How can a small protein grip a surface that mixes tyrosine and methionine side chains with exposed backbone and positive charge? Each calls for a different kind of partner, and a few loops must supply them all. That was the problem posed by our target, a bacterial DUF1801 domain-containing protein.

The target sequence was: MMPNAFASIDEYLAAVADPRQRATLEKLRRTIKSTVPHAEECFSYGMPAFRVGKPLVAFAAARRHCALYPMSGRIIAELADELSKFDTSKGTIRFQPERPPSAALLRRIIRARLAEIESATSKKSAKGKSVKKKCAKAKTANGKSVKKKTAKNK

The starting nanobody was: QVQLVESGGGLVQAGGSLRLSCAASGFTGTVWRMEWYRQAPGKEREGVAAIDLSGHGTRYADSVKGRFTISRDNAKNTVYLQMNSLKPEDTAVYYCNVFIEDRDGFLQDYWGQGTQVTVSA

Here is the predicted structure of the unmutated complex.
């Protein structure tokens, strides 16, 4: 079978050389998890991601910026005013690690994408490609995810 | 249009070296990850090596660890596979798989056409 470059998001983040990018993306990861606790960590298109049946968001460290991918053709346009200070494309939000989206803005982005997923699921997905096949599961080291506390978590 | 051009394959004696290249062009955005795969006759395709955007997040199949090195040159949007201490069992068609942000900022992946590597005993 084909290997992923990383077995887990932990392994990915450990390999991010710039400590500011690493810290900012780790905080972003925590915010996503707290916003959608049932989301599963995975890899989508070779980068760390979350899914709820379908891809929720993906994120990564680029050479000179961090990137967030809402996995949606509409969300960035819908939030254009709130994103006006960020470098954006239709599918990408780019930011410096020192100036990430606020937690509030990040949660708005994530909830908007979750609503899209929930709406598409209830309509039998007549319009969409299933993206479930494109998200490889992330694994923790040793095959065991125990940040001690995923269960207490919540 | 995204194009991938693979090169560097060929015939080499066991113990020799080759360097494969895969150059990506025709896109705007970022090459997030590049992977090498291989397929020997009569076998399933298998992953060989992967490299992330930083150039430091790498992974290797156990069968090639210590002999193969993946690297990338971002100025040329090119990934390399340095293959040393080649063995006859390394004989295969080698494919690159490249994960790219397209011009609209959406994620895509692309496959090269493959380059033959043949290692004679």
């Amino acid at each position: 079978m084909m290997p992923n470059a990383f077995a887990s998001i932990d392994e990915y983040l450990a390999a991010v050389a710039d400590p500011r990018q690493r810290a900012t993306l780790e905080k972003l990861r925590r915010t996503i998890k707290s916003t959608v606790p049932h989301a599963e960590e995975c890899f989508s298109y070779g980068m760390p991601a979350f899914r709820v049946g379908k891809p929720l968001v993906a994120f990564a460290a680029a050479r000179r910026h961090c990137a967030l991918y809402p996995m949606s053709g509409r969300i960035i346009a819908e939030l254009a005013d709130e994103l006006s200070k960020f470098d954006t494309s239709k599918g990408t939000i780019r930011f410096q690690p020192e100036r990430p989206p606020s937690a509030a803005l990040l949660r708005r982005i994530i909830r908007a994408r979750l609503a899209e997923i929930e709406s598409a699921t209830s309509k039998k997905s007549a319009k969409g490609k299933s993206v479930k096949k494109k998200c490889a599961k992330a694994k923790t080291a040793n095959g065991k995810s125990v940040k001690k506390k995923t269960a207490k978590n919540k | 249009q995204v194009q991938l051009v693979e090169s560097g394959g060929g015939l080499v004696q066991a113990g020799g070296s080759l360097r494969l290249s895969c150059a990506a062009s025709g896109f705007t955005g970022t090459v997030w990850r590049m992977e090498w795969y291989r397929q020997a006759p009569g076998k399933e395709r298998e992953g060989v090596a992967a490299i992330d955007l930083s150039g430091h997040g790498t992974r290797y199949a156990d069968s090639v660890k210590g002999r193969f090195t993946i690297s990338r040159d971002n100025a040329k949007n090119t990934v390399y596979l340095q293959m040393n201490s080649l063995k006859p069992e390394d004989t295969a068609v080698y494919y690159c798989n490249v994960f790219i942000e397209d011009r609209d900022g959406f994620l895509q992946d692309y496959w090269g056409q493959g380059t033959q590597v043949t290692v004679s005993a």

Every structure and binding outcome here was a computed prediction, and none was measured in an assay. Residues are numbered sequentially along each chain, without an antibody numbering scheme.

At the outset, the binder's CDR1 laid W32 against target M47, Y69 and an alanine-rich strand. CDR2 reached the target's N-terminal segment, while CDR3 stretched from target Y45 to K90 and R94. Each candidate was built on, and compared with, the best design so far, the parent sequence.

In the first candidate, A50->S with S54->V in CDR2, the predicted interaction was strengthened. Binder position 50 gave up a faint contact with target A5, while V54 made a backbone-to-backbone hydrogen bond to target R63, which serine had only grazed. Valine's side chain cannot make that bond, so it may have helped position the loop. The pose shifted, and both mutations were carried forward.

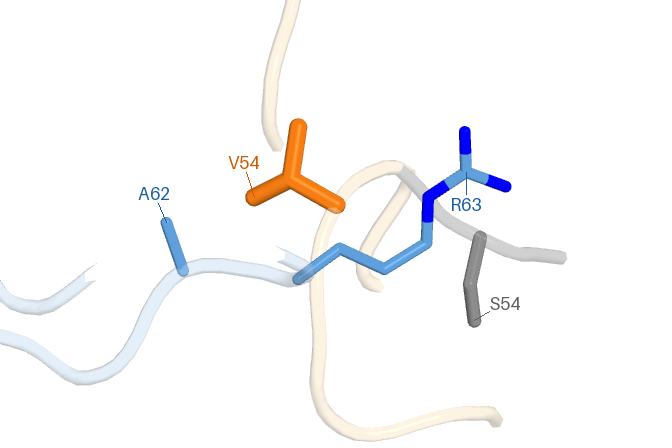
S54->V near target A62 and R63, with the old binder laid onto the new pose; old side chains are gray, new ones orange and target residues blue. Each close-up shows one of several predicted models, with close polar atoms joined by dashes; the description keeps to bonds found in a majority of the models.

V54->D, G105->F, F106->P and Q108->E, when placed in the parent sequence, shifted predicted binding very unfavorably. No reliable pose emerged. In CDR3, G105 had hydrogen-bonded through its backbone to target T92, and F106 had rested against S72, G73, K90 and G91. A bulky ring followed by rigid proline may have distorted this stretch.

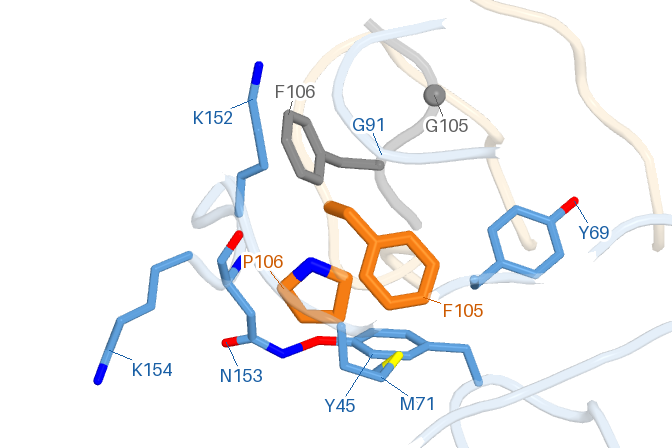
G105->F and F106->P overlaid on the parent's pose, with target Y45, Y69, M71 and G91.

Due to D102->W and L107->F in CDR3, the modelled interaction was severely undermined, leaving the pose uncertain. Binder D102 had no stable contact, but L107 had nestled among target Y45, M47 and Y69. Phenylalanine might crowd that hydrophobic patch, though either mutation could have been responsible.

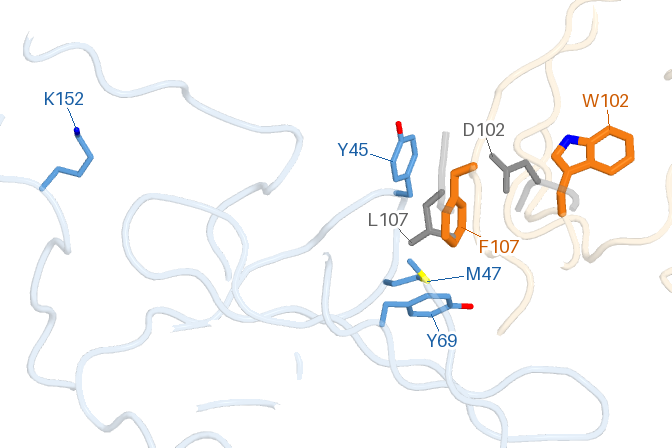
L107->F and D102->W, with target Y45, M47, Y69 and K152.

All told, the candidate with E46->Y and F106->M was predicted to bind more weakly. Framework position 46 had no lasting target contact either way. The flexible methionine kept only target G73 from the phenylalanine's contacts, and the binder shifted. Its E101 gained a hydrogen bond to target T92, apparently without compensating.

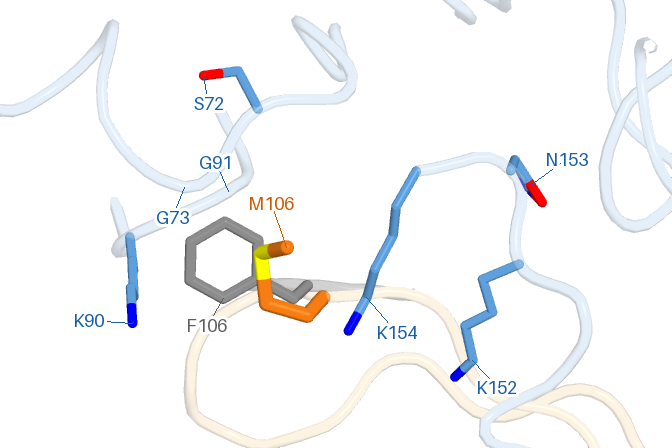
F106->M beside target S72, G73, K90 and G91.

The binder bearing G47->A and N97->D was expected to stick less well than the parent sequence. The added framework methyl turned a glancing contact with target M2 into packing, and the pose moved. Position 97, at the base of CDR3, stayed clear of the target. These contacts did not explain the decline.

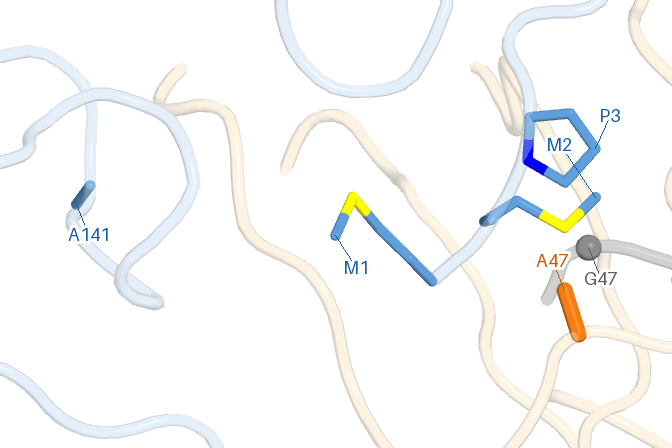
G47->A near target M1, M2 and P3.

With F99->Y, D104->L, G105->Y and D109->F, all in CDR3, the predicted interaction was greatly weakened. Binder F99 and D109 had leaned on target Y45, and the backbone of D104 had paired with K90 and G91. No dependable pose remained, perhaps because the loop could not accommodate so much added bulk.

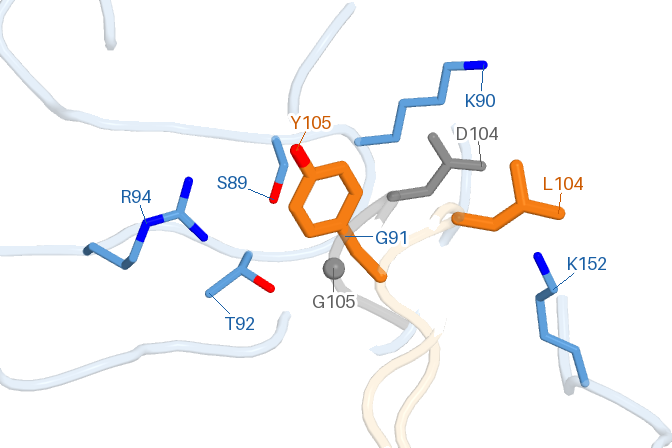
G105->Y and D104->L overlaid on the parent's pose, with target S89 through T92 and R94.

D102->E alone shifted predicted binding sharply for the worse, with no convincing pose. This mutation kept the charge and added just one methylene, at a position without stable target contacts. Possibly the short aspartate supported CDR3's own shape. That would also fit the earlier result with tryptophan here.

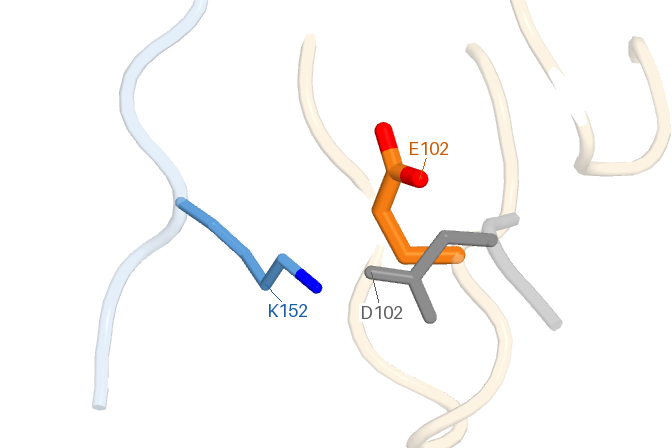
D102->E overlaid on the parent's pose, with target K152.

Due to G55->T and G105->I, the computed interaction was badly undermined, and the binder could not be placed reliably. G55 in CDR2 had brushed target R63, while G105 had bonded to T92. Beta-branched residues resist many backbone angles that glycine allows, so either loop might have been strained.

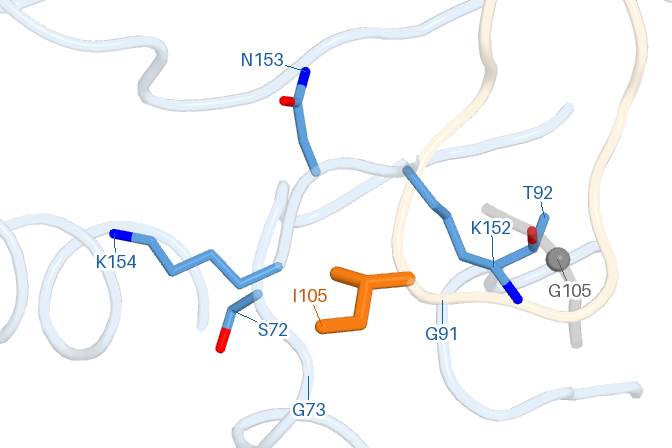
G105->I overlaid on the parent's pose, with target S72, G73, G91 and T92.

The candidate combining D104->E, F106->H, Q108->M and D109->F was predicted to bind far more weakly. These CDR3 positions had touched the target around K90 and G91 on one side and Y45 on the other. With no trustworthy pose, the loss could not be traced to any one mutation.

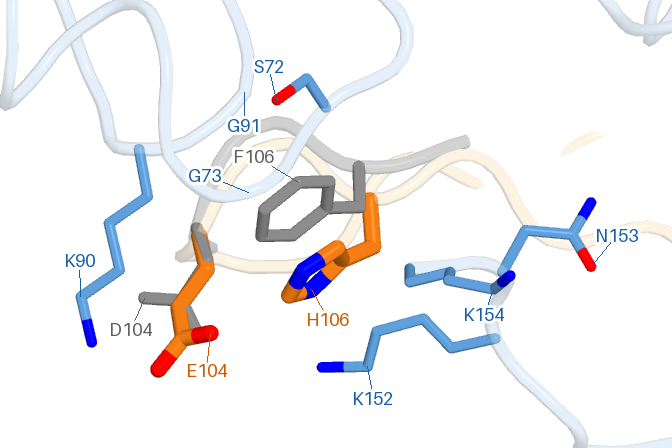
F106->H and D104->E overlaid on the parent's pose, with target S72, G73, K90 and G91.

The binder bearing F99->E and E101->K was expected to stick far worse than the parent sequence, and its pose was unresolved. Binder E101 had formed a salt bridge with target R94 and a hydrogen bond with Y69. Lysine would set like charges together, while glutamate at 99 removed the ring lying against target Y45 and G46.

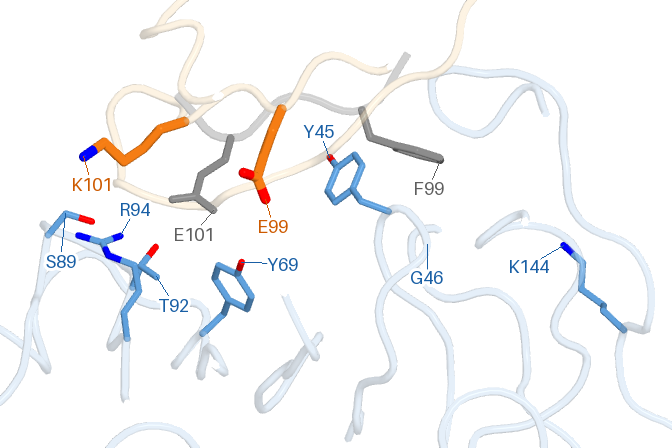
E101->K and F99->E, with target Y45, G46, Y69, T92 and R94.

In the F99->L candidate, the predicted interaction was weakened. Leucine still met target Y45 but lost G46, although binder W32 picked up target A67 as the pose moved. Hydrophobicity alone seemed insufficient here, and phenylalanine's broad, flat ring probably covered this surface better.

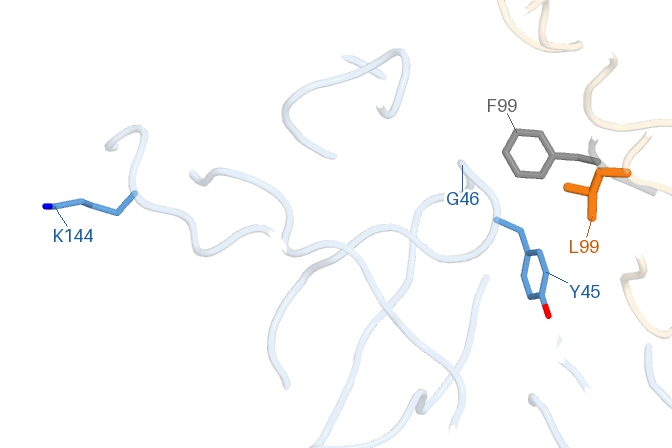
F99->L beside target Y45 and G46.

G47->T, L107->R, D109->E and Y110->F together shifted predicted binding very unfavorably, leaving no credible pose. Binder G47 had skimmed target M2, D109 had touched Y45, and Y110 had no stable contact. Arginine at 107 would push a charge into the patch of target Y45, M47 and Y69, a plausible but unisolated cause.

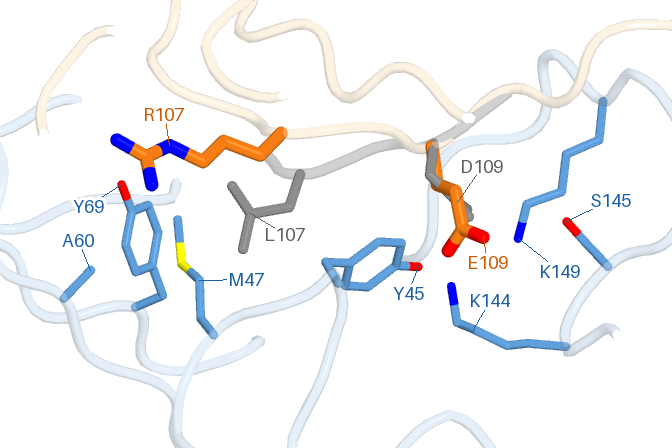
L107->R and D109->E overlaid on the parent's pose, with target Y45, M47, A60 and Y69.

Due to V54->Y, G55->A, G105->V and L107->I, the modelled interaction was heavily undermined. In a shifted pose, binder Y54 reached target A62 and hydrogen-bonded to Y69, while E101 lost its own bond to that tyrosine. V105 no longer held target T92, and I107 retained only Y45. The new CDR2 contacts seemed unable to offset the loosening of CDR3.

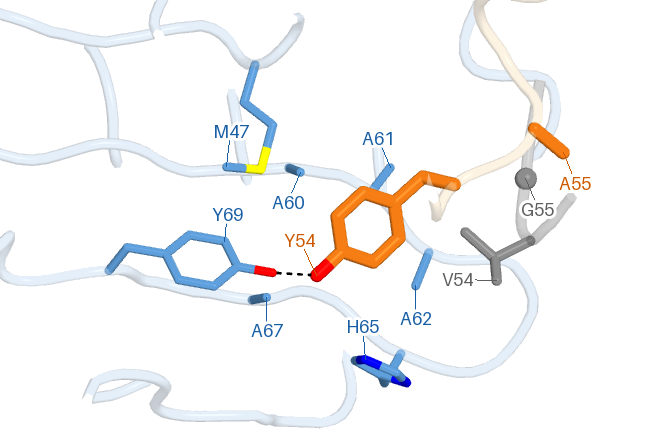
V54->Y and G55->A, with target M47, A62, H65 and Y69.

All told, the T28->D candidate was predicted to bind more strongly. Neither residue at this CDR1 position had a stable target contact, so the effect was presumably indirect. The binder resettled, with W32 gaining packing against target A61 and Y69 and a hydrogen bond to Y69. Binder R33, R59 and D109 each lost a contact. D28 joined the parent sequence.

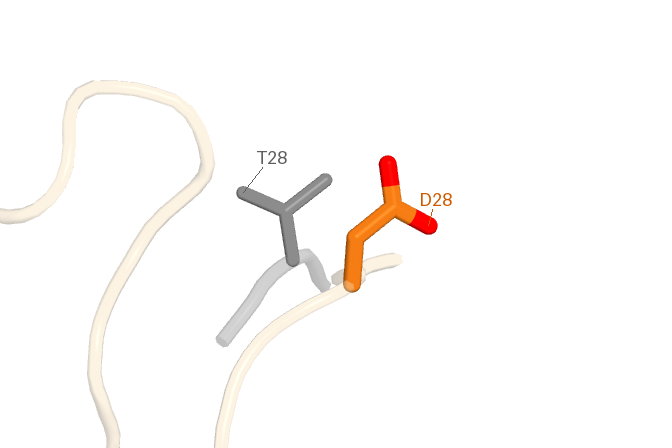
T28->D with the old binder laid onto the new pose, and no target residue close enough to be drawn.

The binder bearing A49->M, N97->R, D104->E and F106->L was expected to stick better than the parent sequence. Framework M49 grazed target M2, as alanine had, and R97 just reached M1. E104 preserved the backbone pairing with target K90 and G91, while L106 made lighter contact than phenylalanine. The pose shifted, and the contacts offered no clear explanation for the gain. All four mutations were kept.

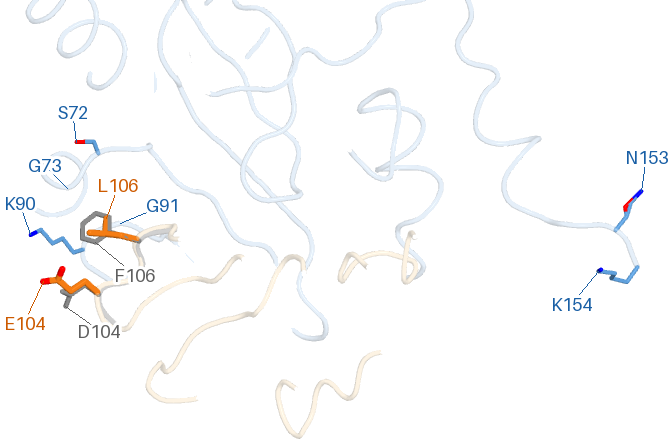
F106->L and D104->E beside target S72, G73, K90 and G91.

That candidate was the best overall, predicted to bind far better than the starting nanobody, with moderate confidence in its interface. Binder V54 now lay against target Y12, A15 and V16, and framework Y37 against M1 and M2.

Its sequence was: QVQLVESGGGLVQAGGSLRLSCAASGFDGTVWRMEWYRQAPGKEREGVMSIDLVGHGTRYADSVKGRFTISRDNAKNTVYLQMNSLKPEDTAVYYCRVFIEDREGLLQDYWGQGTQVTVSA

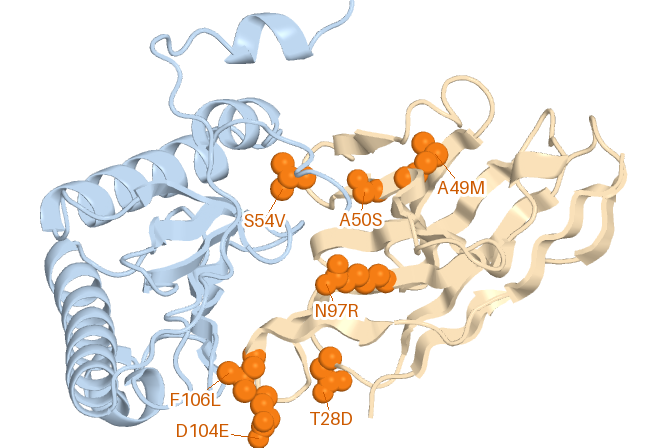
The final complex, target pale blue and binder pale orange, with side chains that differ from the start as orange spheres.

So what did this target want? The predictions favored designs covering its Y45, M47 and Y69 with hydrophobic side chains: tryptophan at binder position 32, phenylalanine at 99 and leucine at 107. They favored keeping glutamate at 101 opposite target R94, and an acidic residue at 104 followed by glycine at 105, pairing through their backbones with target K90 to T92. Binder R33 and R59 held the N-terminal backbone, and position 106 could do without an aromatic ring, at least alongside other mutations.

Away from direct contact, the predictions favored aspartate at both 28 and 102. They argued most clearly against lengthening D102 or trading F99 for leucine. Replacing G105 or L107 and reversing the charge at 101 also looked best avoided, although those mutations were only ever tested in combination.